# Reading a nanobody interface, edit by edit

The target is a peptidase S24/S26A/S26B/S26C domain-containing protein from Lactococcus, possibly just one domain of it. Its site combines hydrophobic side chains on strands with loops rich in charged residues.

Target: MMENEKEKTELRHIKISAIINASDEHEPDIKNEQVVGLEPLRGQELENGEYYFIKYQGKKMIRKIYFAENGLMLIRVNPKYPSEYYEFTEDKGKQLVVLAKINIHYKFNK

Starting nanobody: QVQLVESGGGSVQAGGSLRLSCAASGNIRRLSIVGWFRQAPGKEREGVAALRIRGGDPYYADSVKGRFTVSLDNAKNTVYLQMNSLKPEDTALYYCAAPRVPTSEDYLDEDGYTYWGQGTQVTVSA

The two are predicted to dock like this:
């Protein structure tokens, strides 16, 4: 618990952090094993067609997001995978939280 | 775009009560959560209470738990903050806010909120 709060606080103080995309779900936009950056949201609007790191159904995942009238379209750009619709009426266990914006052009610094 | 308008602020003596209202443009049930924040002079803005609109789950800062209640009136398209047993330390400009989509797991973190009202003043005299 304390370690998770410390890690969360430190992540919020870091301008850019990164994760490995261990999936072909977003090919060709994001390749399997590609490192992508995480940019915190600070009251900023989500942008249609951008990639976000989200927590949904208890799992963390990358999705390309578009607003719909009563929810979000959660897109995996690889056509092997279906699109999903998240309705804003969700129960507690289905709550979606957008944790960060994905930077697909992330570069390692030396 | 969401417009939020607070009302119900005013002056009361310590121990008194006030009810703040937050009216949203359009249908308030299309929002996921509404939060209440306050800023006292010279202090940082802090989260006070939040309500998940569809789940009905309230969240409170420790400093107000047991004294403040957040609620929804569907018929009036309004979220309320009932403030009881008010203290001089509760004096602040009170804002309601809502995200378009939740962007923090801490519902009292202002960084998770996109749309803000202009605020309503609450003054509690000793």
């Amino acid at each position: 618990m304390m370690e998770n709060e410390k890690e969360k606080t430190e992540l919020r103080h870091i301008k850019i952090s990164a994760i490995i995309n261990a999936s072909d779900e977003h090919e060709p936009d994001i390749k399997n094993e590609q490192v992508v950056g995480l940019e915190p949201l600070r009251g900023q609007e989500l942008e249609n067609g951008e990639y976000y790191f989200i927590k949904y159904q208890g799992k963390k995942m990358i999705r390309k997001i578009y607003f719909a009238e009563n929810g979000l379209m959660l897109i995996r750009v690889n056509p092997k995978y279906p699109s999903e619709y998240y309705e804003f009426t969700e129960d507690k266990g289905k709550q979606l939280v957008v944790l960060a914006k994905i930077n697909i052009h992330y570069k390692f610094n030396k | 775009q969401v417009q939020l308008v607070e009302s119900g602020g005013g002056s009361v003596q310590a121990g008194g009560s006030l009810r703040l209202s937050c009216a949203a443009s359009g249908n308030i049930r299309r929002l996921s959560i509404v939060g209440w924040f306050r800023q006292a002079p010279g202090k940082e803005r802090e989260g006070v209470a939040a309500l998940r609109i569809r789940g009905g789950d309230p969240y409170y800062a420790d400093s107000v738990k047991g004294r403040f209640t957040v609620s929804l009136d569907n018929a009036k398209n309004t979220v309320y903050l009932q403030m009881n047993s008010l203290k001089p330390e509760d004096t602040a400009l009170y804002y309601c806010a809502a995200p378009r989509v939740p962007t923090s797991e801490d519902y009292l973190d202002e960084d998770g909120y996109t749309y803000w009202g202009q605020g309503t003043q609450v003054t509690v005299s000793a």

All structures and binding outcomes here are computed, and none has been tested experimentally. Numbering is sequential along each chain, not by an antibody scheme. Residues belong to the nanobody unless marked as the target's. Each round edits the working design, the best so far, mainly in its binding loops, CDR1 to CDR3.

## Round 1

G56 in CDR2 has no steady contact with the target. What does G56R do?

Prediction: Expected binding is about the same, and the edit is not kept. R56 finds no lasting partner either, although R54 gains a contact with target E90.

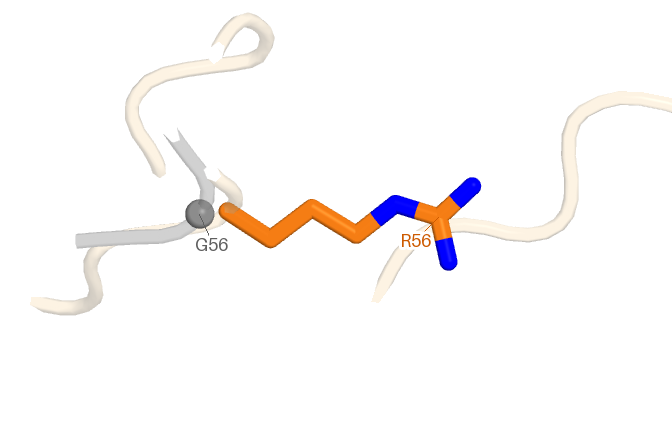
G56R, with no target residue near enough to draw; close-ups show old side chains gray, new ones orange and target residues blue. Dashes in these pictures mark polar contacts in a single prediction; the text goes by what most predictions agree on, which may be fewer bonds.

## Round 2

Y113 in CDR3 only grazes target G43. How does Y113N fare?

Prediction: The variant is expected to be a weaker binder and is dropped. It has no reliable placement on the target. So faint a contact does not explain this; the ring may help support CDR3 itself.

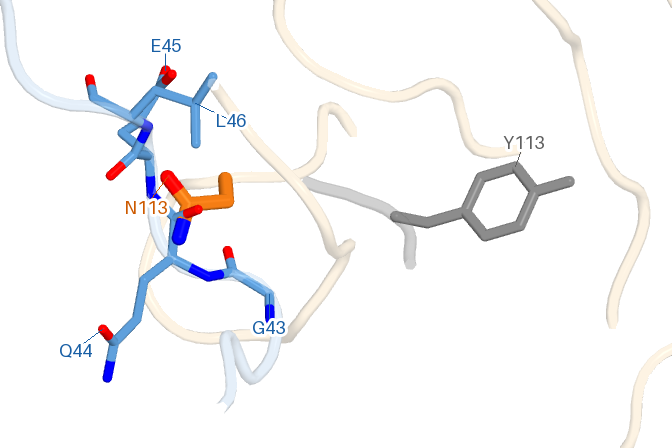
Y113N, overlaid on the earlier pose, near target G43, Q44, E45 and L46.

## Round 3

G55 in CDR2 makes no lasting target contact. What follows from G55S?

Prediction: Modelled binding hardly changes, so glycine stays. The serine just brushes target D91, apparently too lightly to matter.

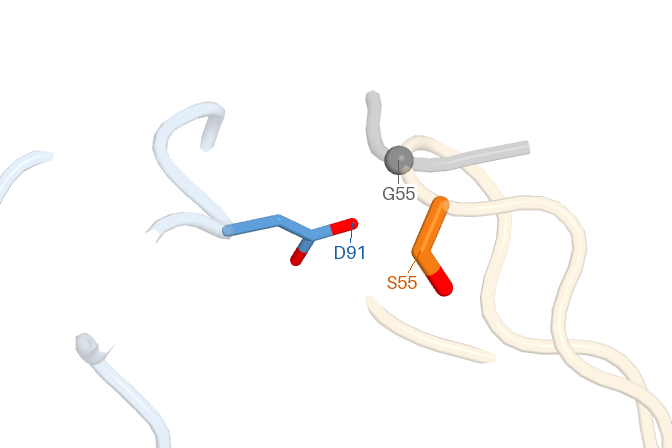
G55S beside target D91.

## Round 4

R54 in CDR2 rests against target T89. In CDR3, D111 forms a backbone-to-backbone hydrogen bond with target G43, and Y115 hydrogen-bonds to target E45. What happens with R54L, D111E and Y115L?

Prediction: A weaker binder is expected, and the set is discarded. Its position on the target is uncertain. Leucine cannot make the tyrosine's hydrogen bond, but no edit can be singled out.

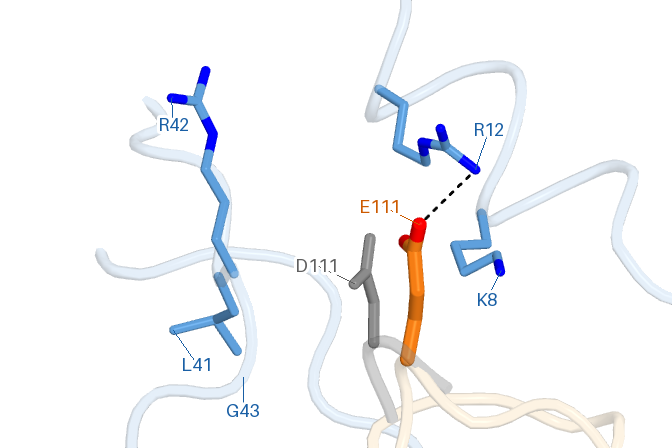
D111E with target K8, R12, L41, R42 and G43.

## Round 5

R30 in CDR1 forms a salt bridge with target E69 and hydrogen-bonds to its backbone. Where does R30N lead?

Prediction: This is expected to be a stronger binder and becomes the working design. N30 only skims target E69, N70 and F88, so contacts do not explain the gain. Perhaps an exposed salt bridge repays little of the cost of immobilizing a long arginine.

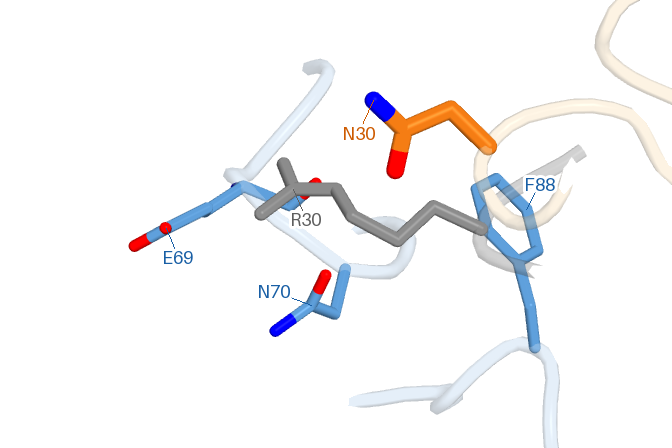
R30N near target E69, N70 and F88.

## Round 6

R52 in CDR2 now forms a salt bridge with target D91. In CDR3, P102 shares a backbone hydrogen bond with target V98, and Y113 grazes target G43. What comes of R52K, P102K and Y113N?

Prediction: The trio is expected to make a weaker binder and is set aside. No dependable binding arrangement emerges. Y113N already hurts alone, so the lysines' effects remain unknown.

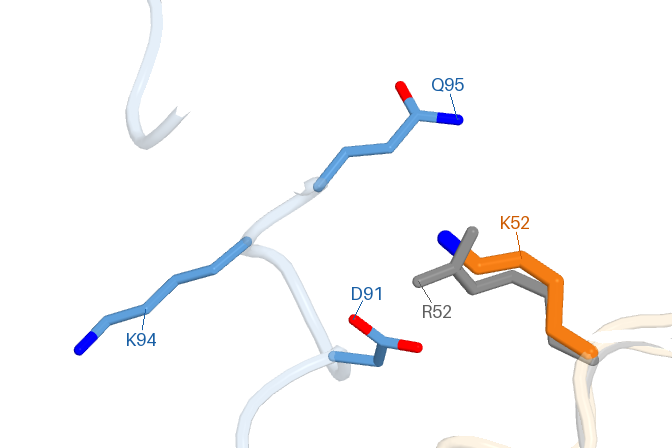
R52K, overlaid on the earlier pose, near target D91, K94 and Q95.

## Round 7

R100 in CDR3 forms a salt bridge with target E45 and lies against target F67. How does R100F compare?

Prediction: A much weaker binder is expected, so arginine stays. The model cannot place the variant with confidence. Phenylalanine probably lacks the charge and flexibility to fit between an acid and an aromatic ring.

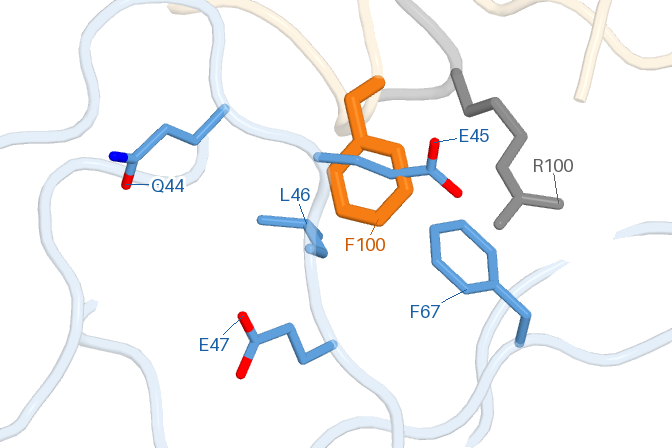
R100F, overlaid on the earlier pose, near target E45, L46 and F67.

## Round 8

In CDR3, P102 and D111 make backbone hydrogen bonds with target V98 and G43, respectively. E105 forms a salt bridge with target K55 and touches target V97. What do P102V, E105V and D111R do?

Prediction: The combination is expected to be a far weaker binder and is rejected. No trustworthy complex results. Losing the salt bridge or putting a positive charge near target R42 could each contribute.

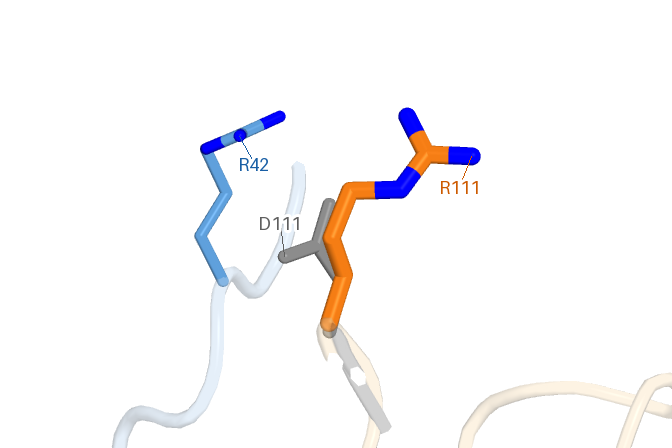
D111R, overlaid on the earlier pose, beside target R42.

## Round 9

E105 pairs with target K55 and leans on target V97. What is the effect of E105K?

Prediction: Lysine is expected to give a much weaker binder and is not kept. The binding geometry becomes uncertain, probably because the edit removes the partner of target K55 and sets a like charge beside it.

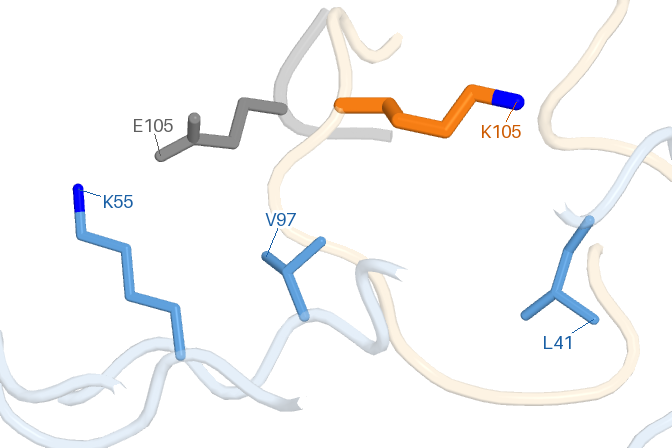
E105K, overlaid on the earlier pose, near target L41, K55 and V97.

## Round 10

P102 meets target V98 backbone to backbone. How does P102F turn out?

Prediction: The result is expected to be a far weaker binder, and proline remains. The variant finds no convincing placement. A bulky, rigid ring may not fit where the two backbones approach so closely.

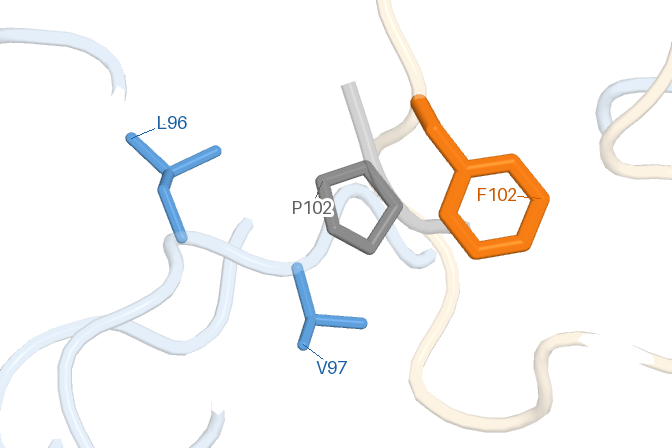
P102F near target L96 and V97.

## Round 11

Starting again from P102 and its backbone bond to target V98, what does P102L do?

Prediction: Leucine is expected to make a stronger binder and joins the working design. L102 keeps the backbone bond and adds packing against target Q95 and V97. Smaller and more flexible than phenylalanine, it probably covers this surface without crowding it.

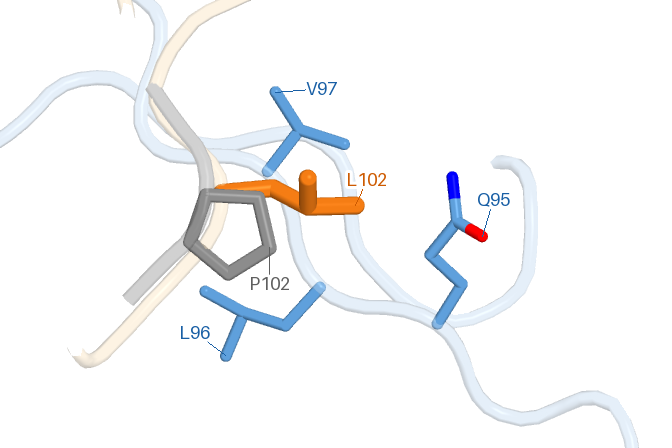
P102L with target Q95, L96 and V97.

## Round 12

In CDR1, N30 skims target N70 and F88, while S32 has no steady contact. R54 in CDR2 hydrogen-bonds to the backbone of target F88 and touches target T89. What about N30Q, S32A and R54Q?

Prediction: A stronger binder is expected, and all three carry forward. Q30 hydrogen-bonds to target N70 and lies against target F88, plausibly thanks to its longer reach. Q54 sits against target T89 and D91, A32 makes no steady contact, and R52 regains its salt bridge with target D91. The credit cannot be divided.

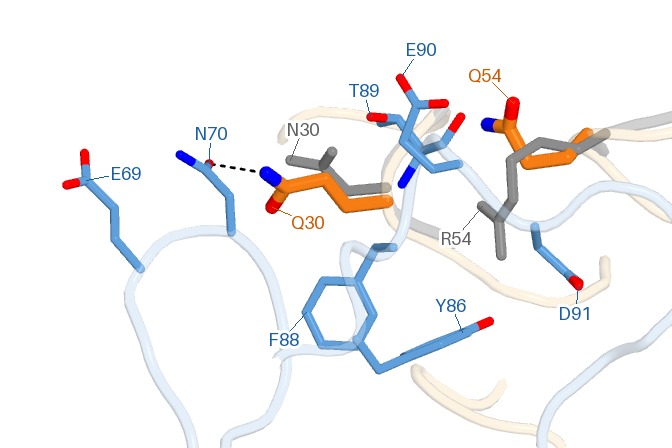
R54Q and N30Q with target N70, F88, T89 and D91.

## Round 13

E105 holds its salt bridge with target K55 and its contact with target V97. How does E105V fare alone?

Prediction: This is expected to be a much weaker binder, so glutamate stays. No reliable bound arrangement appears. Since neutral valine and positive lysine both cost heavily, the salt bridge itself probably matters.

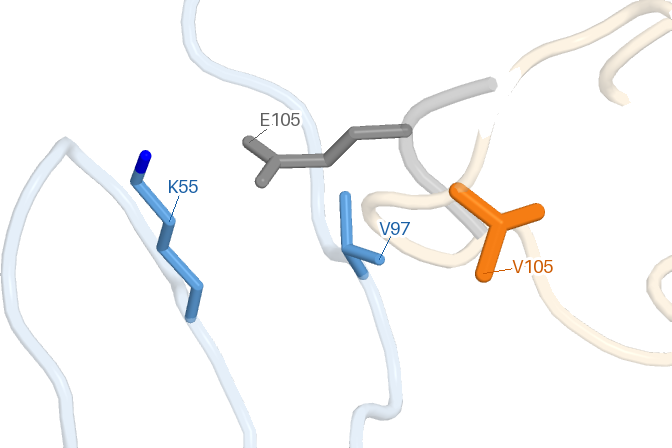
E105V, overlaid on the earlier pose, near target K55 and V97.

## Round 14

Q30 engages target N70 and F88, Q54 touches target T89 and D91, and T114 in CDR3 rests on target E45. What follows from Q30D, Q54K and T114S?

Prediction: Together they are expected to give a far weaker binder and are discarded. The nanobody shifts: D30 has no steady contact, K54 retains only target T89, and R52 loses its salt bridge. S114 still touches target E45, and V101 gains target F67. Repulsion between D30 and target E69 is one possible cause.

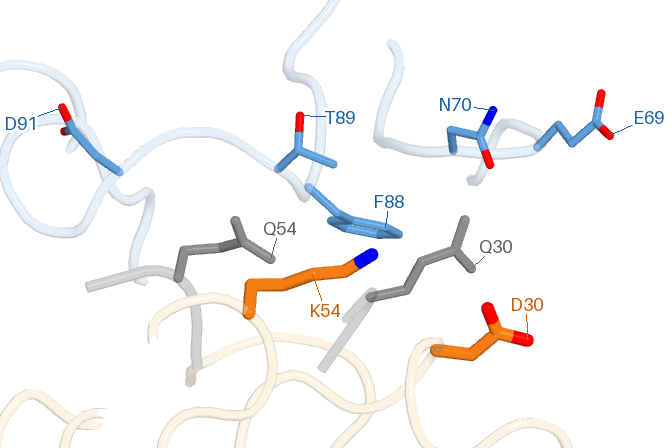
Q54K and Q30D with target E69, N70, F88, T89 and D91.

## Round 15

R29 in CDR1 brushes target F88 and T89. R52 forms a salt bridge with target D91 and touches target Q95, which Y107 in CDR3 grazes. What do R29Q, R52Y and Y107F bring?

Prediction: The variant is expected to be a stronger binder and becomes the working design. Y52 hydrogen-bonds to the side chain and backbone of target D91 and packs against target D91, K92 and K94. F107 also meets target K94, while Q29 stays peripheral. Aromatic rings suit lysine's hydrocarbon stem, which may explain the gain, though no edit is isolated.

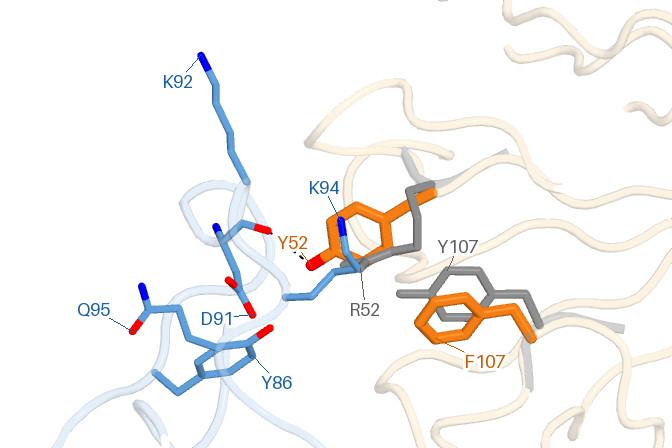
R52Y and Y107F with target D91, K92, K94 and Q95.

## Round 16

In CDR3, D109 has no steady contact, T114 rests on target E45, and Y115 both touches and hydrogen-bonds to it. How do D109M, T114L and Y115F compare?

Prediction: A much weaker binder is expected, and none is kept. L114 spreads across target G43, Q44 and E45, M109 finds no partner, and F115 barely reaches target E45. Losing the tyrosine hydroxyl is a plausible but unproven cause.

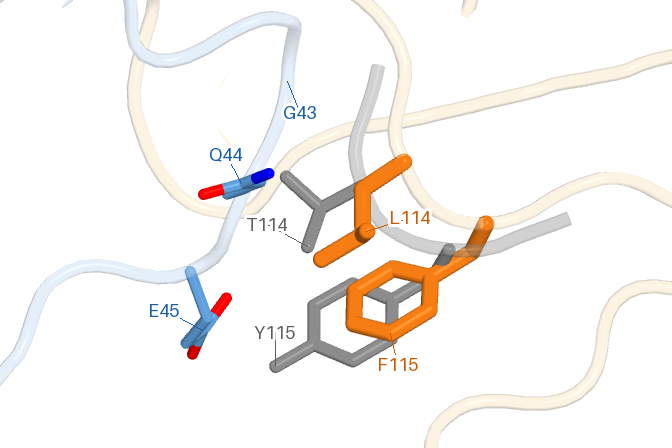
T114L and Y115F with target G43, Q44 and E45.

## The resulting design

The best design comes from round 15 and carries R29Q, R30Q, S32A, R52Y, R54Q, P102L and Y107F. It has a confidently modelled interface and is expected to be a much stronger binder than the starting nanobody.

Final nanobody: QVQLVESGGGSVQAGGSLRLSCAASGNIQQLAIVGWFRQAPGKEREGVAALYIQGGDPYYADSVKGRFTVSLDNAKNTVYLQMNSLKPEDTALYYCAAPRVLTSEDFLDEDGYTYWGQGTQVTVSA

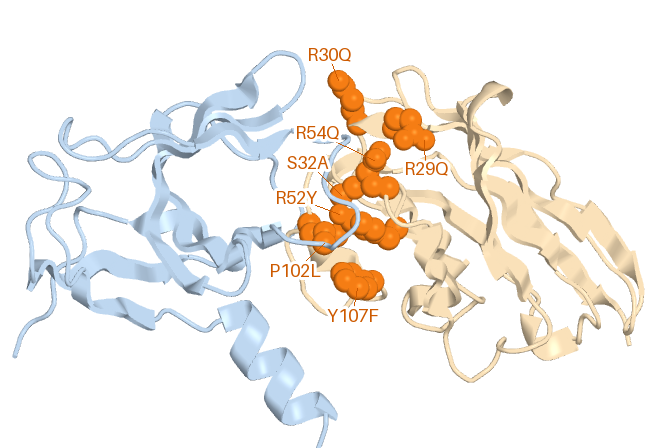
The final complex, with the target pale blue, the nanobody pale orange and changed side chains as orange spheres.

## What this target wants

In CDR3, single edits show that the predictions favor glutamate at 105 opposite target K55, leucine at 102 against target V97, and tyrosine at 113. They also favor arginine at 100, although its final contact is with target F67, without the earlier salt bridge. V101, never edited, covers target L46, L72 and F88.

With less certainty, because these positions change in groups, the predictions favor aspartate at 111 for target R42, a tyrosine hydroxyl at 115 for target E45, and aromatics at 52 and 107 around target K94. Neutral amides appear to suit 30 and 54, beside target N70 and T89.

The predictions argue against phenylalanine at 100 or 102, asparagine at 113, and losing the acid at 105. The gains also suggest that a salt bridge is not always worth preserving: those at 30 and 52 both give way in designs expected to bind more strongly.